A phenylalanine juts from a helix of the target, a DUF3781 domain-containing protein from Cytophagales, with methionines and arginines around it. Our binder is a nanobody of 124 residues, numbered sequentially along the chain rather than by an antibody scheme. Every structure and outcome here is a computer prediction, and none has been checked by experiment.

Target: MKTIEIIQKEQIRDLKFCKKEVLSDEMAIRRRNFDLMRAQALGNLLKSKVNITFETADEKAYQVNTTVWAVGTEFICLKSDIHIPINSIREVD

Starting binder: QVQLVESGGSLVQPGGSLRLSCAASGRTFFIFVMGWFRQAPGKEREFVAAILLFDGTTNYADSAKGRFTLSRDNTKNTVYLQMNSLKPDDTAVYYCAAGSPLTPSRRAEEYQYWGQGTQVTVSS

Predicted complex (target, then binder):
């Protein structure tokens, strides 16, 4: 069980990501994408925050509580021009 | 990007049954809902049924309720439409649709991908 460190979204800029897809299950990848699209809708309509759990290149796990502004093909965009690669995201609550 | 291939359309007698299949291939990671629409000659395309792939939540048109059953096999990226008690009014080209709505939507514009259609003919 990996320890998850809770951080503020502004700290994401200091983190390094890699190209590795952190999920191995195809249905889990679809679920993540669905959850991101729902998070974007909730953020746009209600300004609701979600918990995003993700991994960095050194395989450390982090969690942020924030709104999802946009979901692109490879990255999500958070407030203040902060980006997380979708393939680094393990869970969206 | 995503290709949908329908199969199973045929000529059947009234009261008969058919099972339609639709297999999705390609970049399916943003496909959350799959469903069926149909179009008879001279008529507008109409919704038949849709299913949310994650939990199996379905939505059926009134004309399909009680007679048609939509199911999915996520391991094959395939949905099935079991059609029972077929009537001449069910004669149409049946189109598979897939997309990213967050519910099993009745609105055709919410579906990004469409198959070429399979003909179902119910004739006495």
């Amino acid at each position: 069980m990996k320890t998850i460190e809770i951080i503020q979204k502004e700290q994401i800029r200091d983190l390094k990501f890699c190209k590795k897809e952190v999920l191995s299950d195809e249905m889990a990848i679809r679920r993540r994408n669905f959850d991101l699209m729902r998070a974007q809708a909730l953020g746009n309509l209600l300004k609701s925050k979600v918990n995003i759990t993700f991994e960095t290149a050194d395989e450390k796990a982090y969690q942020v509580n924030t709104t999802v502004w946009a979901v692109g093909t490879e990255f999500i965009c958070l407030k203040s021009d902060i980006h997380i690669p979708i393939n680094s995201i393990r869970e969206v609550d | 990007q995503v290709q949908l291939v329908e199969s199973g359309g045929s000529l059947v007698q009234p009261g008969g049954s058919l099972r339609l299949s639709c297999a999705a291939s390609g970049r399916t990671f943003f496909i959350f809902v799959m469903g069926w629409f149909r179009q008879a000659p001279g008529k507008e395309r109409e919704f038949v049924a849709a299913i949310l792939l994650f939990d199996g939540t379905t939505n059926y048109a009134d004309s399909a309720k009680g007679r048609f059953t939509l199911s999915r096999d996520n391991t094959k990226n395939t949905v099935y439409l079991q059609m029972n008690s077929l009537k001449p009014d069910d004669t149409a080209v049946y189109y598979c649709a897939a997309g990213s709505p967050l519910t099993p939507s009745r609105r055709a514009e919410e579906y990004q991908y469409w198959g070429q259609g399979t003909q179902v003919t119910v004739s006495s």

Each step makes one or two substitutions in the parent sequence, the best design so far.

Q: In CDR1, the binder's Phe30 rests on the target's Asn33 and Met37. Is F30W predicted to make the binder stickier?

A: Yes, stickier, and Trp30 enters the parent sequence. It keeps both contacts and reaches the target's Val71 and Ile86, so the larger ring probably buries more nonpolar surface.

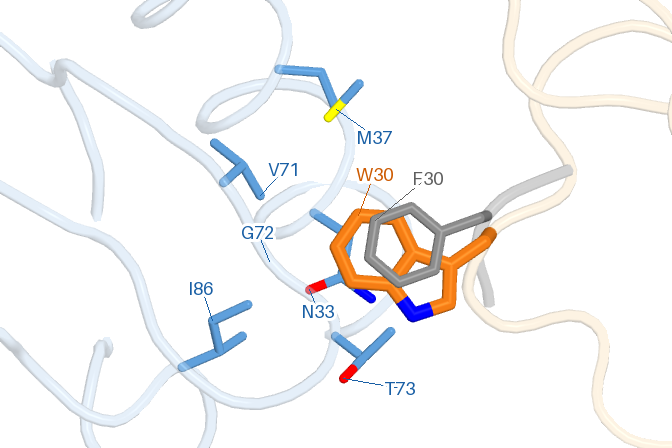
F30W, old side chain gray and new orange, with the target's Asn33, Met37, Val71 and Ile86 in blue. Throughout, dashed lines are the polar contacts of just the one model drawn; the text goes by what most predictions agree on, which may be fewer bonds.

Q: W30H replaces that tryptophan and its four partners with what? A histidine, smaller and more polar. Is this variant predicted to be a poorer binder than the parent sequence?

A: Yes, far poorer. Histidine only grazes the target's Asn33, apparently unable to cover the patch. The binder's neighboring Phe29 also loses its contact with the target's Glu26 and its backbone hydrogen bond to Asn33.

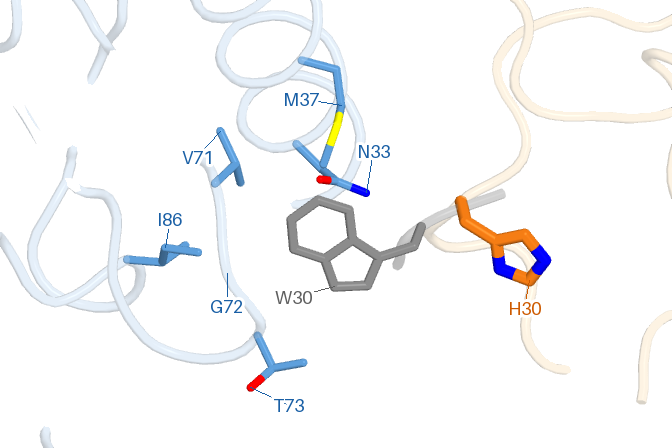
W30H beside the target's Asn33, Met37, Val71 and Ile86.

Q: The binder's Leu102, in CDR3, lies against the target's Phe34, Met37 and Arg38. Is predicted binding lost with L102S?

A: Yes, it declines steeply. No reliable pose emerges, but serine is presumably too short and polar to replace leucine's hydrophobic packing.

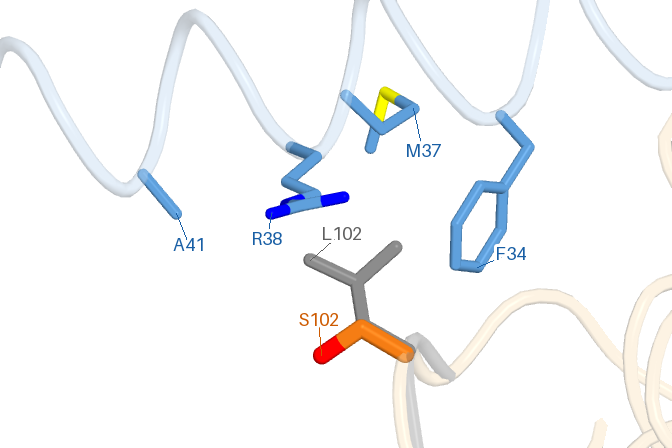
L102S laid onto the earlier pose, by the target's Phe34, Met37 and Arg38.

Q: The binder's Phe32, in CDR1, touches the target's Asn33, Phe34 and Met37. Should we expect F32L to make it stickier?

A: No, much less sticky, with no dependable pose. Leucine is hydrophobic too, which suggests that the ring's size or flatness matters.

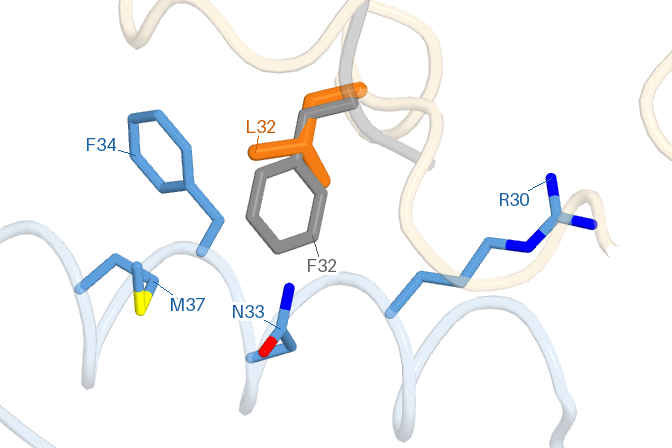
F32L near the target's Asn33, Phe34 and Met37.

Q: The binder's Leu53, in CDR2, only brushes the target's Arg30. Is L53M a poorer binder in the prediction?

A: Yes, far poorer, and its placement is uncertain. So slight a contact does not explain the loss; leucine may help shape the loop.

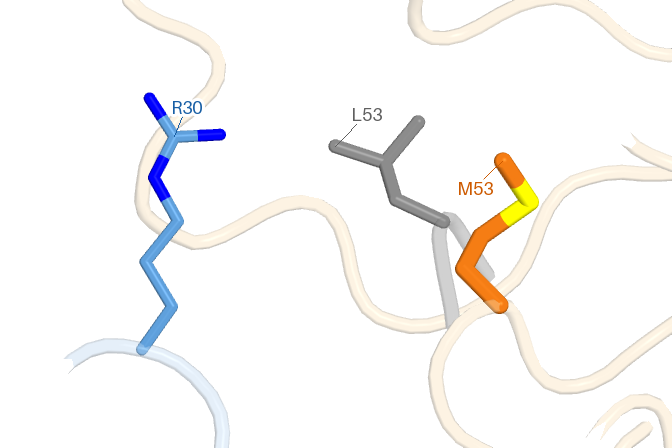
L53M near the target's Arg30.

Q: Next door, the binder's Phe54 sits against the target's Met27, Arg30, Arg31 and Phe34. Is modelled binding lost with F54Q?

A: Yes, it falls sharply, leaving no trustworthy pose. Arginines have nonpolar stems beneath their charged tips, so this surface may suit a hydrophobic group better than glutamine's amide.

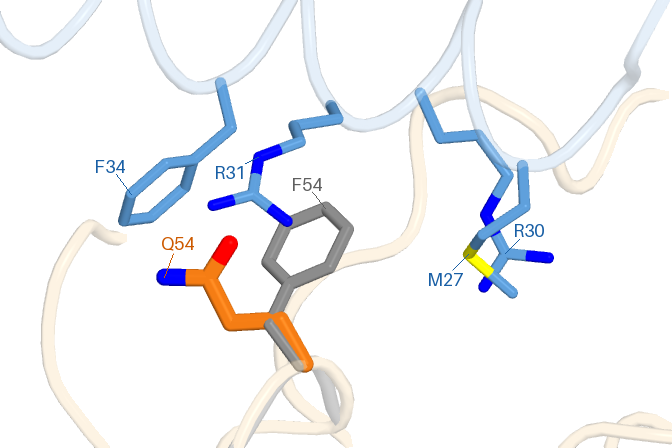
F54Q laid onto the earlier pose, among the target's Met27, Arg30, Arg31 and Phe34.

Q: The binder's Leu52, also in CDR2, touches the target's Phe34, as does the binder's Phe54. Are L52I and F54Y together predicted to make it stickier?

A: No, far less sticky, and the pose is unresolved. Isoleucine's branch near the backbone or tyrosine's hydroxyl could be responsible; this step cannot separate them.

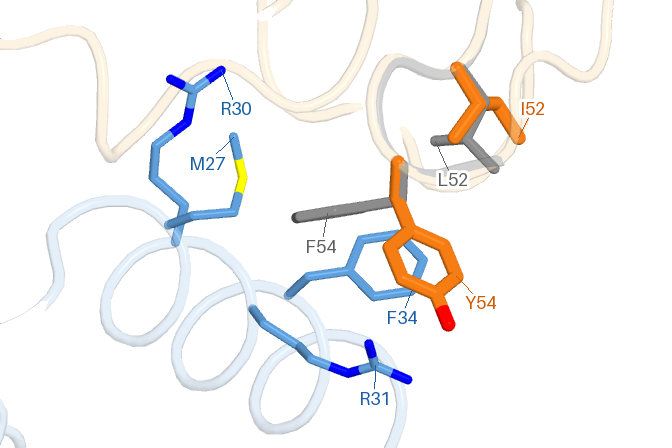
L52I and F54Y laid onto the earlier pose, with the target's Met27, Arg30, Arg31 and Phe34.

Q: L52Y alone puts a ring in place of that leucine against the target's Phe34. Do we expect a poorer binder?

A: Yes, much poorer. Without a credible pose the cause is unclear, though tyrosine's shape or hydroxyl may fit badly.

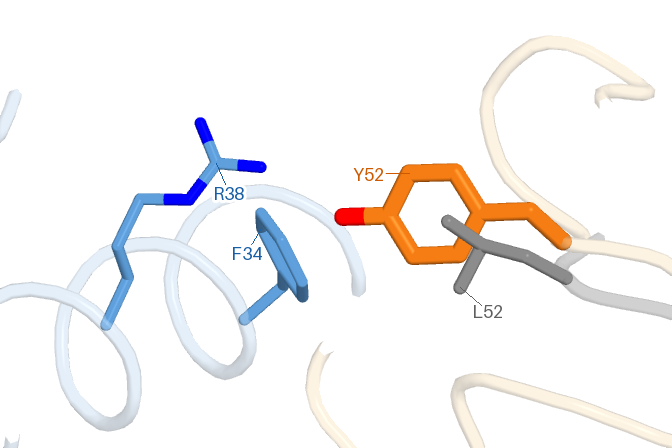
L52Y near the target's Phe34 and Arg38.

Q: Return to the binder's Leu102, on the target's Phe34, Met37 and Arg38. Is predicted binding lost with L102H?

A: Yes, it drops a long way. Yet histidine keeps all three partners and adds a hydrogen bond to the backbone of Arg38. That bond may not repay the cost of burying a polar ring.

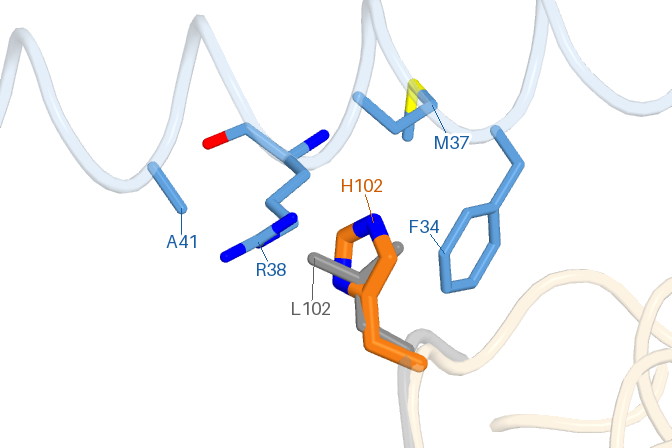
L102H with the target's Phe34, Met37 and Arg38.

Q: L102F offers those same three target residues a nonpolar ring in place of leucine. Is the modelled binder stickier?

A: No, less sticky, though the loss is smaller than with serine or histidine. Phenylalanine retains the contacts and adds the target's Ala41. The spot seems to favor both hydrophobicity and leucine's shape.

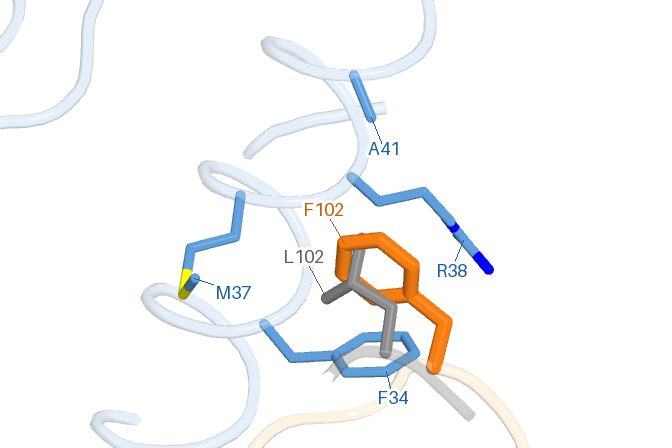
L102F with the target's Phe34, Met37, Arg38 and Ala41.

Q: The binder's Ile31, in CDR1, makes a backbone hydrogen bond with the target's Arg30. Is I31V predicted to bind more poorly?

A: No, about equally well, and the parent sequence keeps isoleucine. Valine only skims Arg30, so neither that bond nor the extra carbon appears decisive.

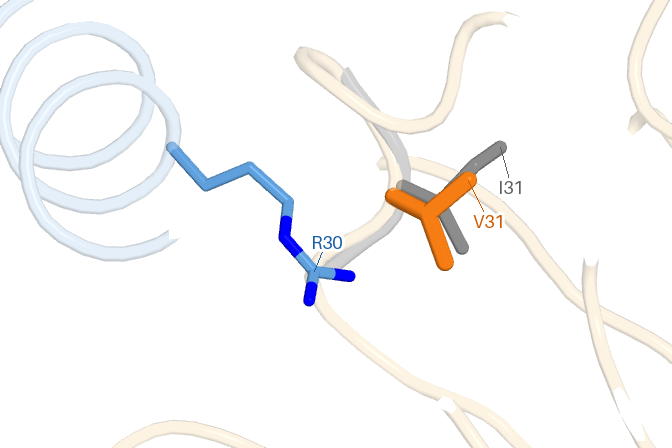
I31V beside the target's Arg30.

Q: L52W and F54I change two binder residues that touch the target's Phe34, the second also meeting Met27, Arg30 and Arg31. Is computed binding lost?

A: Yes, it declines. The binder's Trp52 still meets Phe34 and its Phe32 gains the target's Arg30, but its Ile54 holds only Arg30 and Phe34. Reduced coverage may matter, though neither substitution is tested alone.

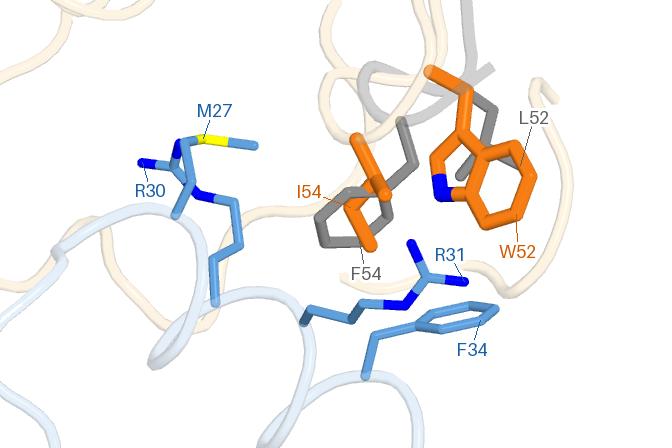
L52W and F54I with the target's Met27, Arg30, Arg31 and Phe34.

Q: The binder's Phe29, in CDR1, touches the target's Glu26, Ile29 and Arg30, with a backbone hydrogen bond to Asn33. Are F29V and F54L, the latter again at the ring on the target's Met27, Arg30, Arg31 and Phe34, predicted to make it stickier?

A: Yes, much stickier, and both join the parent sequence. The binder's Val29 gives up only Arg30, its Leu54 gives up only Met27, and its Phe32 now reaches Arg30. Smaller side chains may let the loops settle better against the helix, but the credit belongs to the pair.

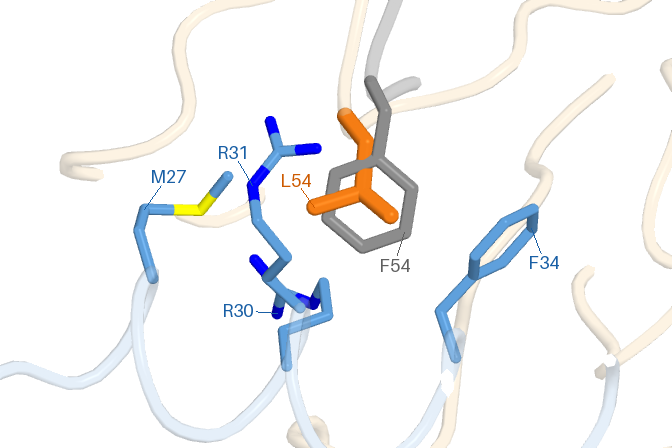
F54L among the target's Met27, Arg30, Arg31 and Phe34.

Q: The binder's Thr28, in CDR1, now hydrogen-bonds to the target's Glu26 and has a backbone bond with Arg30. Is T28W expected to be a poorer binder?

A: Yes, far poorer. Tryptophan leans on Arg30 without either bond, the pose shifts, and the binder's Ile31 and framework Asn77 lose their own bonds to that arginine. Bulk probably disrupts this polar network.

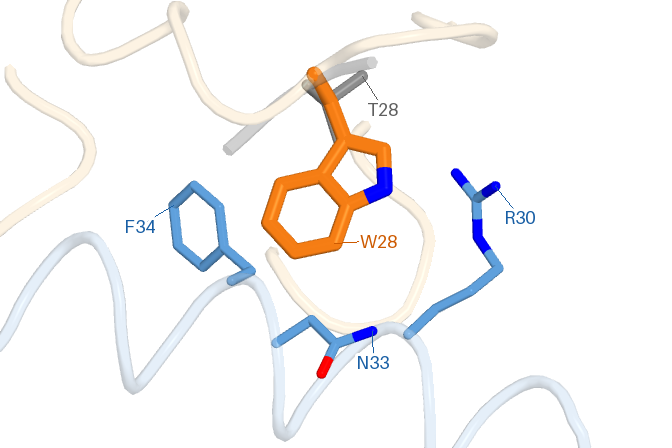
T28W by the target's Arg30, Asn33 and Phe34, with the old binder laid onto the new pose.

Q: The binder's Trp30 covers the target's Asn33, Met37, Val71 and Ile86, while its Phe32 covers Arg30, Asn33, Phe34 and Met37. Is predicted binding lost with W30T plus F32N?

A: Yes, heavily. Threonine scarcely reaches Asn33, and asparagine keeps only Phe34. New contacts from the binder's Leu53 to Arg30 and its Ser100 to Met37 apparently cannot replace two rings.

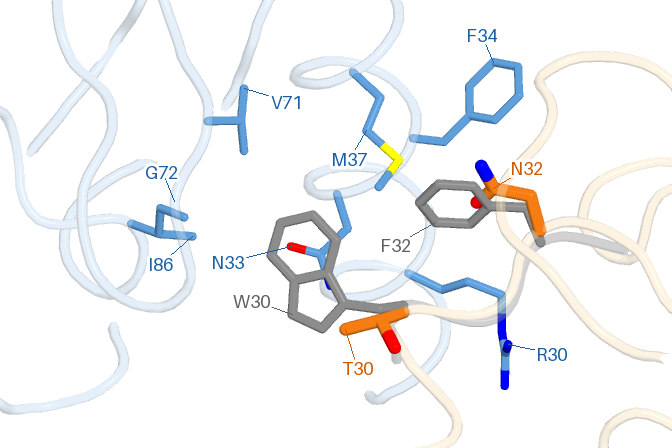
W30T and F32N with the target's Arg30, Asn33, Phe34, Met37, Val71 and Ile86.

Q: W30T replaces the same tryptophan, and L53V shortens the binder's leucine that brushes the target's Met27 and Arg30. Is this pair predicted to be stickier?

A: No, far less sticky. Threonine again just grazes the target's Asn33, and valine just grazes Arg30. The binder's Leu52 gains Phe34, and its Lys76 gains Met27 and a backbone bond with Arg30, while its Ile31 and Asn74 lose their holds on Arg30 and Met27, respectively. Losing tryptophan is a plausible cause, though valine may contribute.

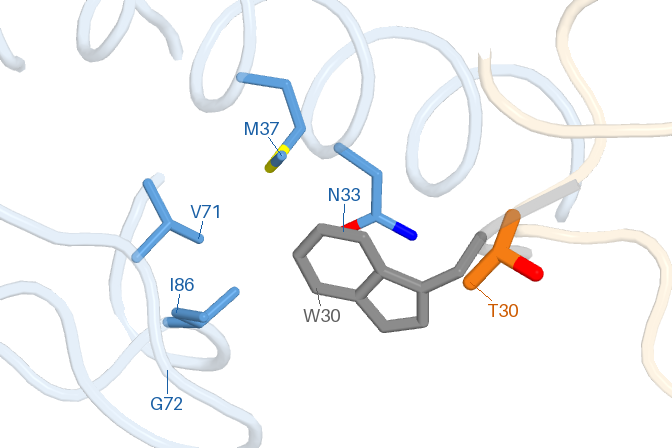
W30T beside the target's Asn33, Met37, Val71 and Ile86.

The best design carries F29V, F30W and F54L. It has a confidently modelled interface and is predicted to bind far better than the starting nanobody.

Final binder: QVQLVESGGSLVQPGGSLRLSCAASGRTVWIFVMGWFRQAPGKEREFVAAILLLDGTTNYADSAKGRFTLSRDNTKNTVYLQMNSLKPDDTAVYYCAAGSPLTPSRRAEEYQYWGQGTQVTVSS

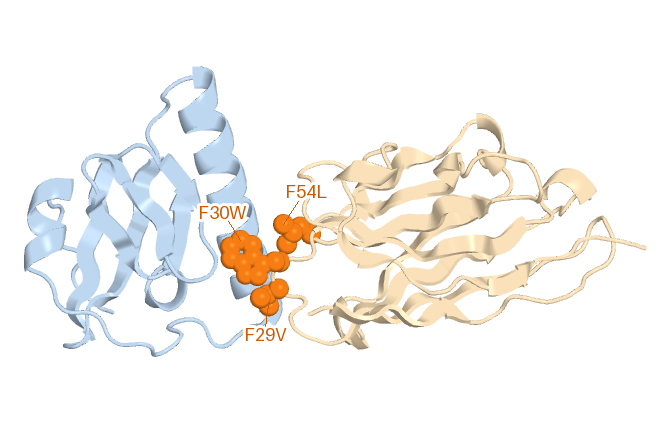
The final complex, target pale blue and binder pale orange, with side chains that differ from the start as orange spheres.

What does this target want? The predictions favor hydrophobic cover around its Phe34 and Met37: tryptophan at binder position 30, reaching the target's Val71 and Ile86, phenylalanine at binder position 32, and leucine at 102. They favor valine at binder position 29 together with leucine at 54, and keeping the leucines at 52 and 53, while 31 accepts isoleucine or valine. The binder's small, polar Thr28 appears to support the hydrogen bonds around the target's Glu26 and Arg30. They argue against bulk there, against polar side chains at binder positions 30, 32, 54 and 102, and against assuming that an added contact means a better fit.